# Substitutions in an antibody Fv against a DUF6894 domain-containing protein

The starting design was an antibody Fv modeled against a DUF6894 domain-containing protein from Bradyrhizobium erythrophlei, possibly a single domain of it.

Target sequence: MQKFFFDMKDGVPLRDSVGLEFKTNADAIAHCKVLAQHFRDESLRDDQDLEISVVNALGREIHRQFVHRE

Starting design: VH: EVKLVESGGGLVQPGGSLKLSCAASGITISNKGMSWVRQTPEKRLEWVAYINYNGKRIYYPDTVKGRFTISRDNAKNSLYLQMSSLRSEDTAMYYCARGLNGGVIYAGMDVWGAGTTVTVSS VL: DIQMTQSPSSLSASLGGKVTITCKASQDINNFLAWYQHKPGKGPRLLIQYGYSLMPDIPSRFTGSGSGRDYSFSISNLEPEDIAIYYCLQWRKSPTFGGGTQLEIK

The predicted pose of the binder on its target:
């Protein structure tokens, strides 16, 4: 099990200080897609620049995606 | 040592108005989402307002929508709840709470105040 | 809105024992669920987020599990400090709390 952090960016970095554990990078990246869908469902306005970054325990970003665009 | 302090509670008649304040000290709230949560006399917890770090995302449940207004002043490290058209059902202990991050609408809340009491009674 | 049905409403257990509290959601919440402890005169305390993830400084004797609509929270090795009301909160949509569980230690 490895710890991954799910940082958000909405003009400024909004760091995840807690993180979640997953067995693989692929599992953490899959969770990022679930989070992005969750925030798409809750949007009050179109936040084209909202991003989620997946960061491993060493501080390395292993994935990044926009919430509202591809 | 983290502190959120609510104030402005009191006794008010139905139909009245009241403004609650929440001052943060020892922590910064300007990069965090903030919420108001109330505990009823029956010990139920109800979430009543959310505002994200920059105030661009604000949410209310239908029970208070149109009557309550959440706002923040990041320069003063403060959160507010303006309540109007108050009903007996709004009687509760009101808590100010800081979210885990600034962009998550309904994230868990890691820092809470001790609350301020609002009583709506004839 | 998503309704959270929390059980039991109250329970009593012995020091050093184990208790389990459940929450059932009216629809799938995909682990968007938190567990809170609330003691008189204080604000609620976040114990667990995302169904199972312990907050910093929370002892591992607190555990959370579940998926979909069905979630469980357990306290093992009960201590006197654990006397409190416990609540689940879903945050998949507009946040709603379970009805709470009063824990007593006899």
């Amino acid at each position: 099990m490895q710890k991954f952090f799910f940082d958000m960016k909405d003009g400024v970095p909004l760091r995840d200080s807690v993180g979640l554990e997953f067995k693989t990078n692929a599992d953490a990246i899959a969770h990022c897609k679930v989070l992005a869908q969750h925030f798409r469902d809750e949007s009050l306005r179109d936040d084209q620049d909202l991003e989620i970054s997946v960061v491993n325990a060493l501080g390395r970003e292993i994935h990044r995606q926009f919430v509202h665009r591809e | 040592e983290v502190k959120l302090v609510e104030s402005g509670g009191g006794l008010v008649q139905p139909g009245g108005s009241l403004k609650l304040s929440c001052a943060a000290s020892g922590i910064t709230i300007s990069n965090k989402g903030m919420s108001w949560v109330r505990q009823t006399p029956e010990k139920r917890l109800e979430w009543v307002a959310y505002i994200n770090y920059n105030g661009k995302r604000i949410y209310y449940p239908d029970t208070v929508k149109g009557r309550f207004t959440i706002s923040r002043d990041n320069a003063k490290n403060s959160l507010y709840l303006q309540m109007s058209s108050l009903r007996s059902e709004d009687t509760a202990m009101y808590y100010c709470a800081r979210g885990l991050n600034g962009g998550v609408i309904y994230a868990g809340m890691d820092v809470w105040g001790a609350g301020t009491t609002v009583t709506v009674s004839s | 809105d998503i309704q959270m049905t929390q059980s039991p409403s109250s329970l009593s257990a012995s020091l050093g024992g184990k208790v389990t509290i459940t929450c059932k959601a009216s629809q799938d919440i995909n682990n968007f669920l938190a567990w809170y402890q609330h003691k008189p005169g204080k604000g609620p305390r976040l114990l667990i987020q995302y169904g199972y993830s312990l907050m910093p400084d929370i002892p591992s004797r607190f555990t959370g599990s579940g998926s979909g609509r069905d979630y469980s929270f357990s306290i093992s090795n009960l201590e006197p400090e654990d006397i409190a009301i416990y609540y689940c909160l879903q945050w998949r949509k507009s946040p709603t709390f379970g009805g709470g569980t009063q824990l007593e230690i006899k």

All complexes here were modeled, and all outcomes were predicted from them rather than measured. Binder residues carry H: or L: for the heavy or light chain and are numbered sequentially along each chain. Residues without a prefix, such as H38 or L20, belong to the target.

The light chain lay against a helical stretch of the target, with L:F32 on V34, L35 and H38, L:W91 on H38, and L:R92 salt-bridged to D41. L:Y50 spanned L20 and H31, and L:M55 met V18. In CDR-H3, H:V104 rested on F39 and H:Y106 on E42. From CDR-H2, H:Y53 covered the loop residues D10, V12 and L14, H:R57 paired with D47, and H:Y59 contacted L44.

## Mutant 1: H:Y59F and L:S53I

H:Y59F with L:S53I was predicted to impair binding. Phenylalanine lacks the hydroxyl of H:Y59, which had hydrogen-bonded to the L44 backbone, while isoleucine added bulk where L:S53 had grazed G19 and L20. The mutant could not be placed reliably, so the cause remained uncertain. The starting design stayed the current lead.

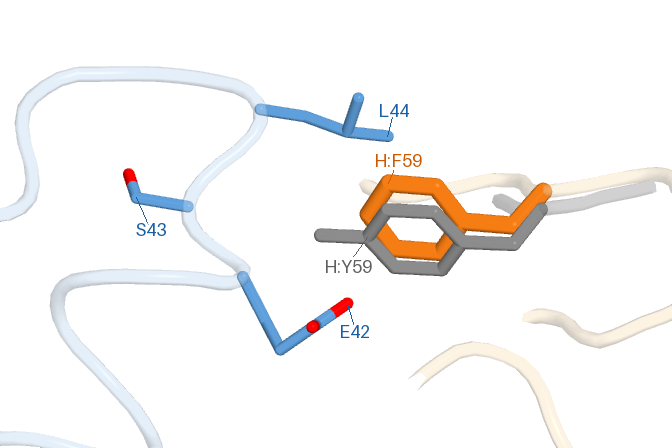
H:Y59F laid onto the earlier pose near E42, S43 and L44, with the old side chain gray, the new one orange and target residues blue. Throughout, dashed lines are the polar contacts of just the one model drawn; the text counts only contacts that most of the models share.

## Mutant 2: H:N52S and H:G103P

The pair H:N52S and H:G103P ranked about level with the current lead and was not kept. The shorter serine gave up a marginal contact with D10. Proline settled against M8, where glycine had only brushed L14, and L:Y50 reached F22. This extra nonpolar contact brought no net predicted benefit.

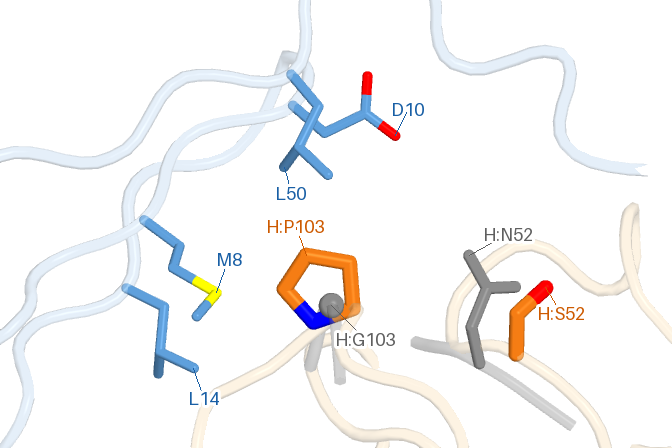
H:G103P and H:N52S with target residues M8, D10, L14 and L50.

## Mutant 3: H:Y53M and H:Y106L

Combining H:Y53M with H:Y106L was computed to be unfavorable, and both were dropped. H:Y53 had hydrogen-bonded to the D10 backbone while covering that loop, and H:Y106 had leaned on E42. No dependable pose emerged. Neither replacement offers a flat ring or a hydroxyl, a plausible cost at either site.

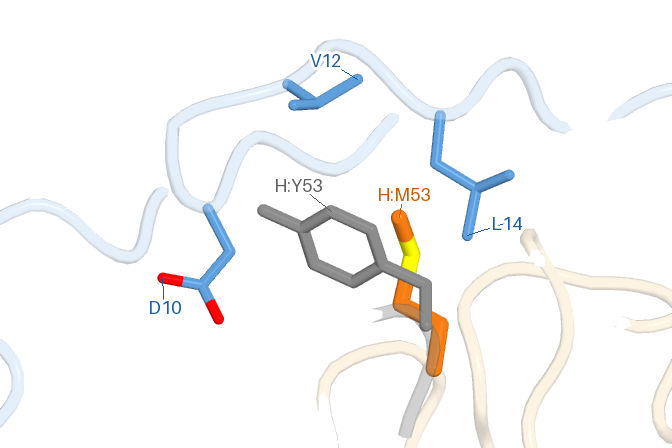
H:Y53M beside target residues D10, V12 and L14.

## Mutant 4: H:G102V and L:R92N

H:G102V and L:R92N left predicted binding essentially unchanged and were not adopted. Valine made fuller contact with L14 than glycine had. L:N92 kept a hydrogen bond from its backbone to H38 but lost the D41 salt bridge. Elsewhere, H:Y53 added a hydrogen bond to D10, L:F32 met H31 and L:Y50 met F22. The salt bridge was apparently either dispensable or offset by these gains.

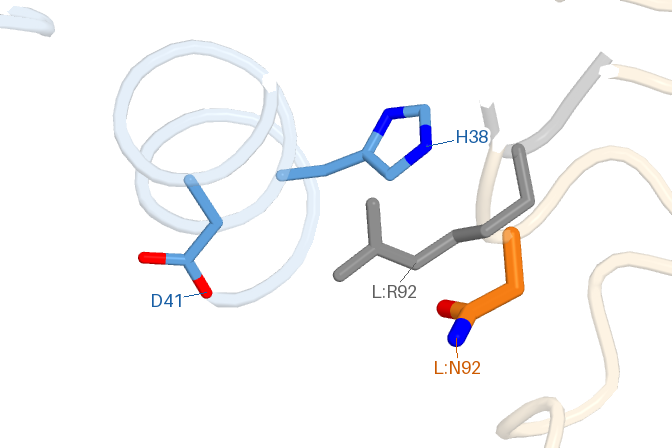
L:R92N with target residues H38 and D41.

## Mutant 5: H:G103P and H:I105D

The predicted effect of H:G103P with H:I105D was neutral, so the current lead stood. This time the proline lay against D10. H:I105 had skimmed F39 and E42, and aspartate retained only the faint F39 contact. An added negative charge near E42 might have been costly, but no net penalty appeared.

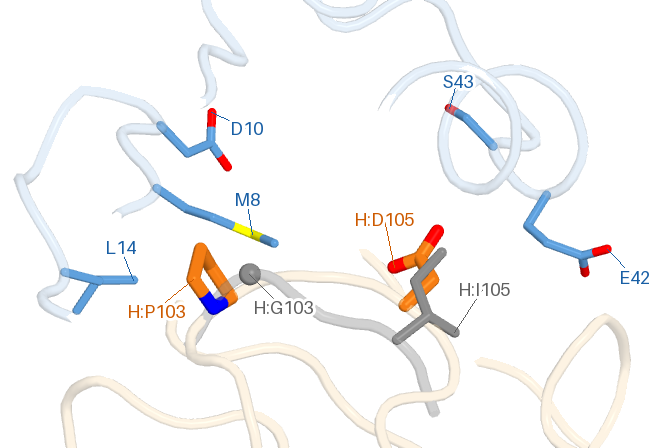
H:G103P and H:I105D among target residues M8, D10, L14, E42 and S43.

## Mutant 6: L:S53L and L:R92Y

With L:S53L and L:R92Y, the design ranked lower and was set aside. Leucine put a larger, nonpolar group near G19 and L20, and tyrosine removed the charge that had paired with D41. The binding mode was unresolved. Lost charge alone seemed an incomplete explanation, since asparagine had been tolerated there in mutant 4.

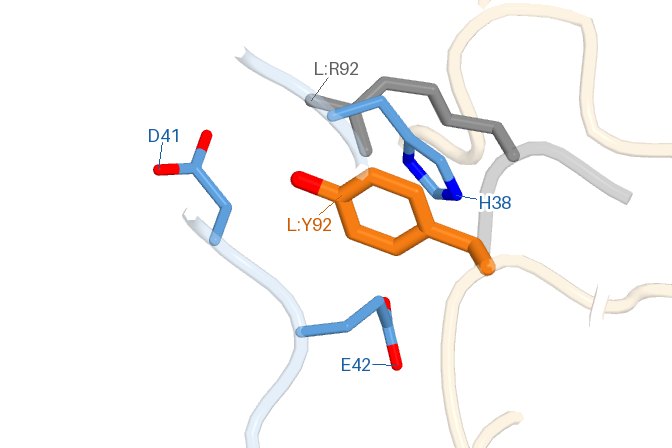
L:R92Y near target residues H38, D41 and E42.

## Mutant 7: H:Y53F and L:F32K

H:Y53F plus L:F32K had a negative predicted effect and was discarded. The first removed a hydroxyl from the residue that hydrogen-bonded to D10. The second put a charge where a ring had covered V34, L35 and H38. Lysine probably suited that largely nonpolar patch poorly, but the model gave no trustworthy pose, and neither change was tested alone.

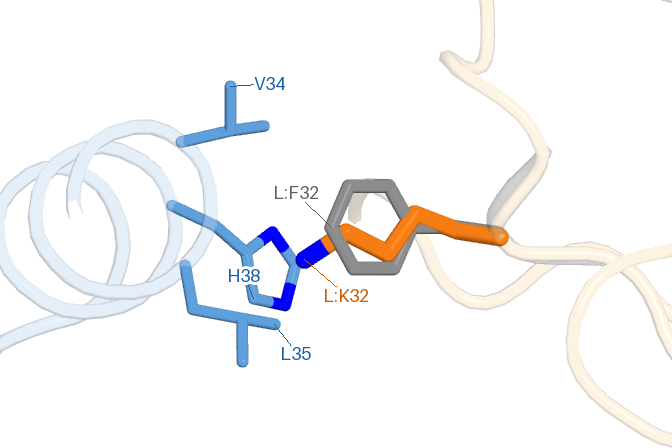
L:F32K laid onto the earlier pose, with V34, L35 and H38.

## Mutant 8: H:Y59V and L:F32Y

H:Y59V together with L:F32Y was computed to make little difference and was not retained. The pose shifted: H:V59 contacted E42 instead of L44, and L:Y32 lay on H31 and V34, hydrogen-bonding to H31. H:R57 gained contact with F39, H:L100 with V18 and L:Y50 with F22, while L:R92 lost its D41 salt bridge. The gains and losses appeared to balance.

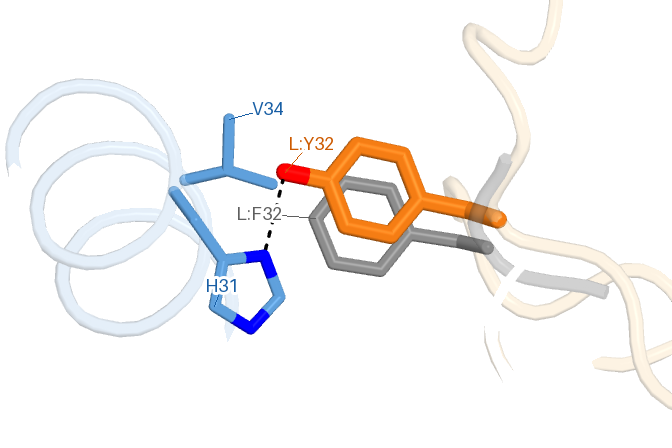
L:F32Y near H31 and V34, with the old binder laid onto the new pose.

## Mutant 9: H:R57Y and L:L54F

Binding was predicted to suffer with H:R57Y and L:L54F, and neither was kept. H:R57 had formed a salt bridge with D47, though close to the like-charged R45, and L:L54 had made no lasting target contact. The new contacts could not be established. Losing the charge pair may have mattered, as may an indirect effect on CDR-L2.

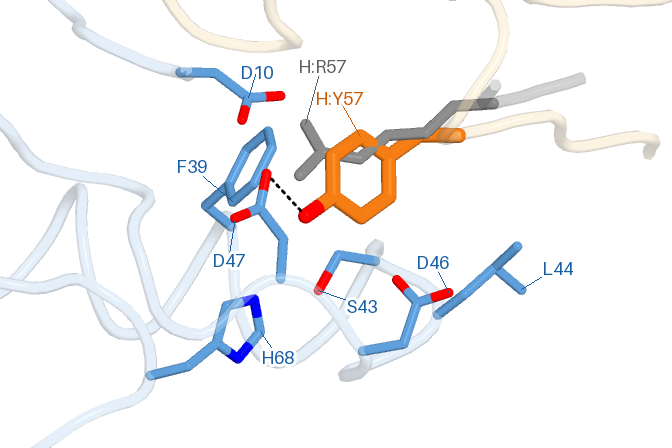
H:R57Y with surrounding target residues, including F39, L44, D46 and D47.

## Mutant 10: H:N52H and H:I105Y

H:N52H with H:I105Y ranked alongside the current lead without replacing it. Both positions had been only loosely engaged. Now H:H52 hydrogen-bonded to D10, the large ring of H:Y105 rested on M8 and F39, and H:N101 reached D16. These richer contacts did not explain the flat outcome.

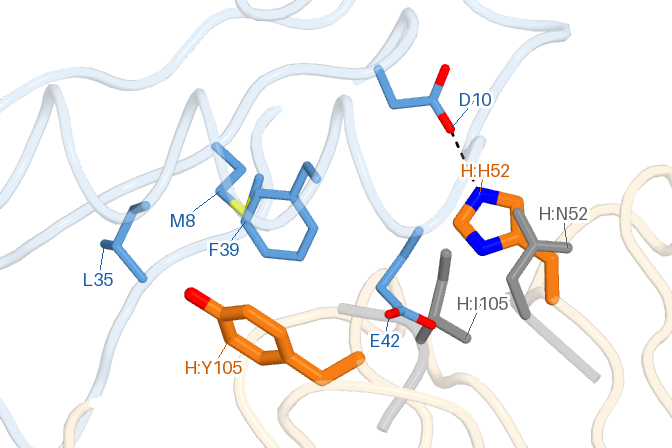
H:I105Y and H:N52H with target residues M8, D10, L35, F39 and E42.

## Mutant 11: L:F32Y and L:R92Y

Pairing L:F32Y with L:R92Y was computed to be unfavorable, leaving the current lead in place. Both original residues had engaged the helix around H38, and the mutant found no well-defined pose. L:F32Y had been tolerated in mutant 8, whereas both mutants carrying L:R92Y ranked lower, which cast more suspicion on the latter without isolating it.

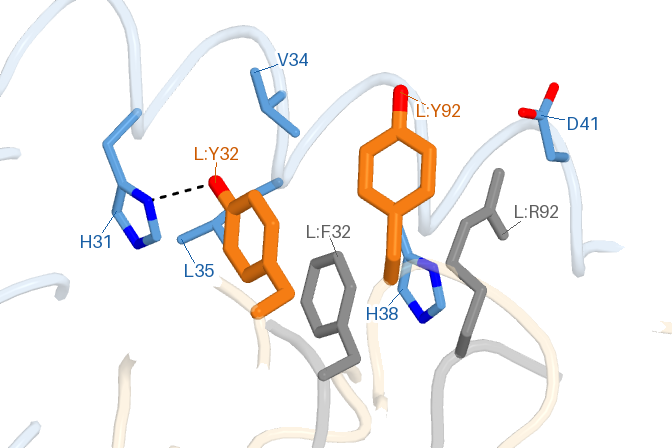
L:F32Y and L:R92Y with target residues H31, V34, L35, H38 and D41.

## Mutant 12: H:I105H and L:W91Y

H:I105H with L:W91Y was predicted to improve binding, and this mutant became the current lead. Histidine sat against F39 and E42, which isoleucine had only skimmed, while the smaller L:Y91 drew back from H38. H:Y53 gained a hydrogen bond to D10, and L:Y50 reached F22. A polar ring plausibly suited a site bordered by an aromatic and an acidic residue, though the gain belonged to the pair.

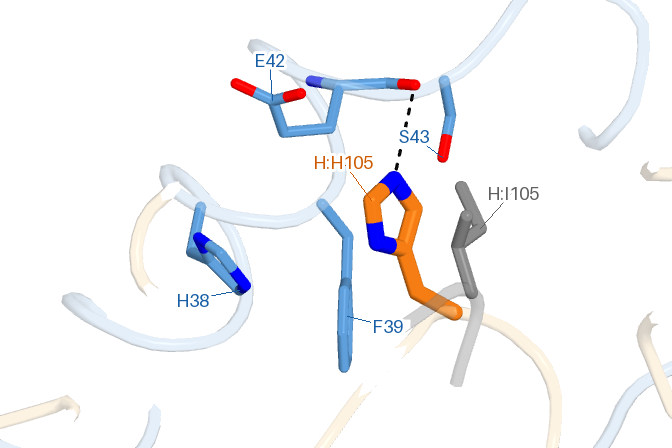
H:I105H with target residues H38, F39, E42 and S43.

## Mutant 13: H:R57N and H:H105L

H:R57N and H:H105L ranked lower than the new lead and were not carried forward. In that lead, H:R57 formed salt bridges with D46 and D47, whereas asparagine merely rested against R45. Leucine preserved the histidine's contact with F39 but lost E42. Both changes withdrew contact from acidic residues, a possible reason for the decline.

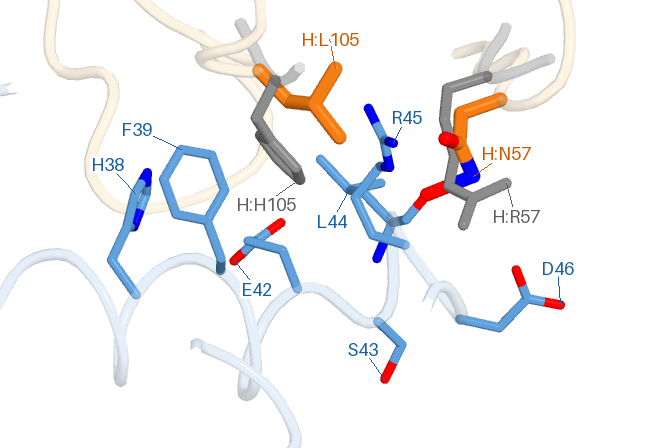
H:H105L and H:R57N with target residues including F39, E42, R45 and D46.

## Mutant 14: H:N54G and L:R92T

The predicted effect of H:N54G with L:R92T was strongly negative, and the pair was rejected. H:N54 had only brushed D10, but L:R92 had hydrogen-bonded to H38 and paired with D41. No reliable complex was obtained. Short, branched threonine may have fitted poorly beside the helix, or glycine may have loosened the loop carrying H:Y53.

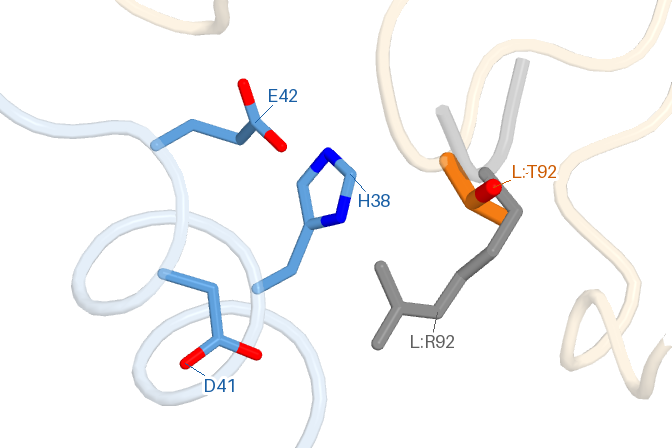
L:R92T beside target residues H38, D41 and E42.

## Mutant 15: L:F32Y and L:Y50F

L:F32Y combined with L:Y50F ranked far lower, so the current lead held. L:F32 had covered V34 and L35, while L:Y50 had lain on L20, F22 and H31 and hydrogen-bonded to H31. In effect, a hydroxyl moved from one ring to the other. The pose was uncertain, but the result suggested sensitivity to where polar groups sat near H31.

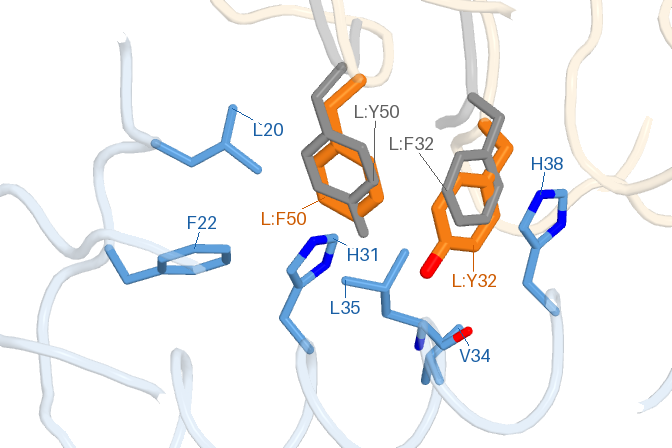
L:F32Y and L:Y50F with target residues L20, F22, H31, V34, L35 and H38.

## Mutant 16: H:A107S and L:Y52S

H:A107S plus L:Y52S was computed to be favorable, and both entered the current lead. Neither serine made persistent target contact, and the hydrogen bond from L:Y52 to the E21 backbone disappeared. So did those from H:Y59 and L:Q49 to the backbones of E42 and G19. L:Y50 traded F22 for L35, and L:P56 met V18. The contacts did not clearly explain the gain, which may have been indirect.

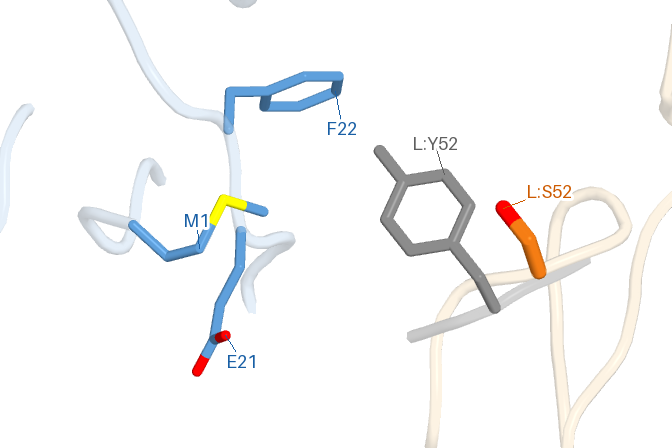
L:Y52S near target residues M1, E21 and F22.

## Mutant 17: L:S53K and L:Y91W

L:S53K with the reversion L:Y91W was predicted to improve binding greatly, making this the current lead. Serine had scarcely reached L20, but lysine lay along L20 and F22 and hydrogen-bonded to the E21 backbone. The restored tryptophan, like the tyrosine, only grazed H38. H:Y106 gained a hydrogen bond to E42, H:H105 lost one to the E42 backbone, and H:V104 left L50.

Lysine's long aliphatic stem and polar tip seemed well matched to this strand, which offers nonpolar side chains and a polar backbone. That made it the likelier contributor, although it was not tested alone.

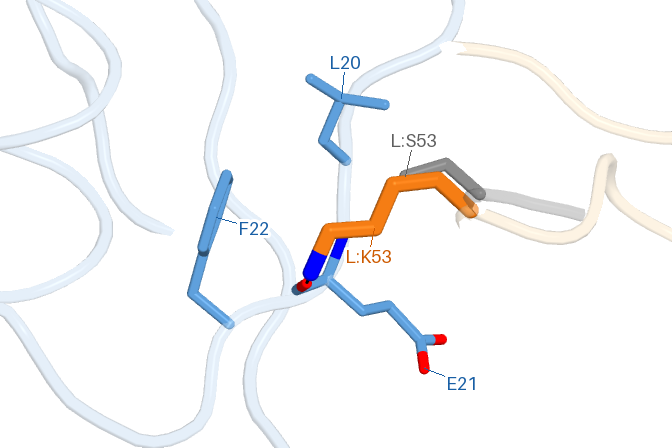
L:S53K with target residues L20, E21 and F22.

## Mutant 18: H:Y53S and L:Y50R

H:Y53S with L:Y50R was computed to be highly unfavorable and was not kept. The tyrosines had covered separate patches: D10, V12 and L14 for H:Y53, and L20, H31 and L35 for L:Y50. The mutant's placement was unclear. Serine was probably too small for the first patch, and arginine may have been too polar for the second.

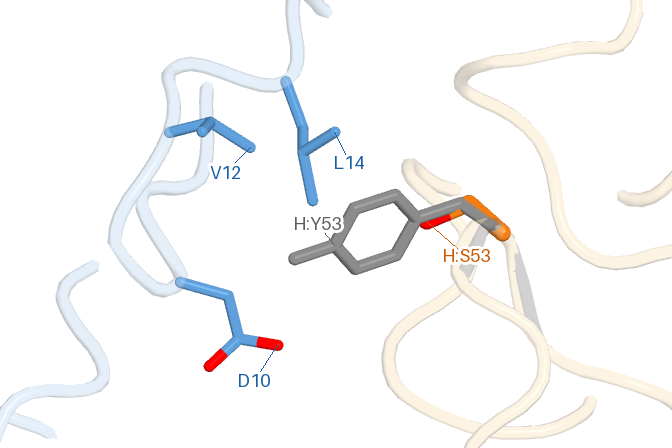
H:Y53S laid onto the earlier pose, with D10, V12 and L14.

## The final design

Mutant 17 was the best design overall and ranked far higher than the start, with a confidently modeled interface. It carried H:I105H, H:A107S, L:Y52S and L:S53K, with L:W91 restored.

Final sequence: VH: EVKLVESGGGLVQPGGSLKLSCAASGITISNKGMSWVRQTPEKRLEWVAYINYNGKRIYYPDTVKGRFTISRDNAKNSLYLQMSSLRSEDTAMYYCARGLNGGVHYSGMDVWGAGTTVTVSS VL: DIQMTQSPSSLSASLGGKVTITCKASQDINNFLAWYQHKPGKGPRLLIQYGSKLMPDIPSRFTGSGSGRDYSFSISNLEPEDIAIYYCLQWRKSPTFGGGTQLEIK

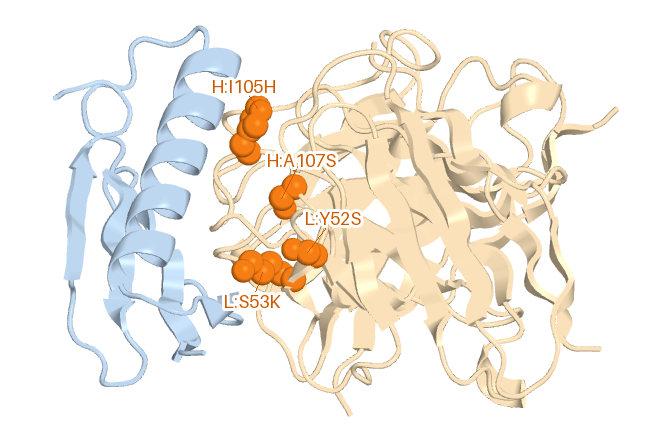
The whole final complex, with the target pale blue, the binder pale orange and side chains that differ from the start as orange spheres.

## What this target wants from a binder

The predictions favored aromatic residues over the target's nonpolar patches: H:Y53 on the loop bearing D10, V12 and L14, L:Y50 between L20 and the helix, and L:F32 on V34, L35 and H38. Nonaromatic hydrophobic residues completed the cover, with H:V104 on M8 and F39, and H:L100, L:M55 and L:P56 around V18.

At mixed sites, they favored side chains with both a packing surface and a polar group, namely L:K53 along the strand from L20 to F22 and H:H105 against F39 and E42. The acidic D41 and E42 were met by L:R92, with L:K93 and H:Y106 also engaging E42. The small H:S107 and L:S52 were favored together without steady target contact.

Because substitutions came in pairs, the cautions remain inferences. The predictions argued against replacing H:Y53, L:Y50 or H:R57, putting lysine in place of L:F32, using isoleucine or leucine at the L:K53 site, and exchanging L:R92 for tyrosine or threonine. Extra contacts alone were often not enough to improve predicted binding.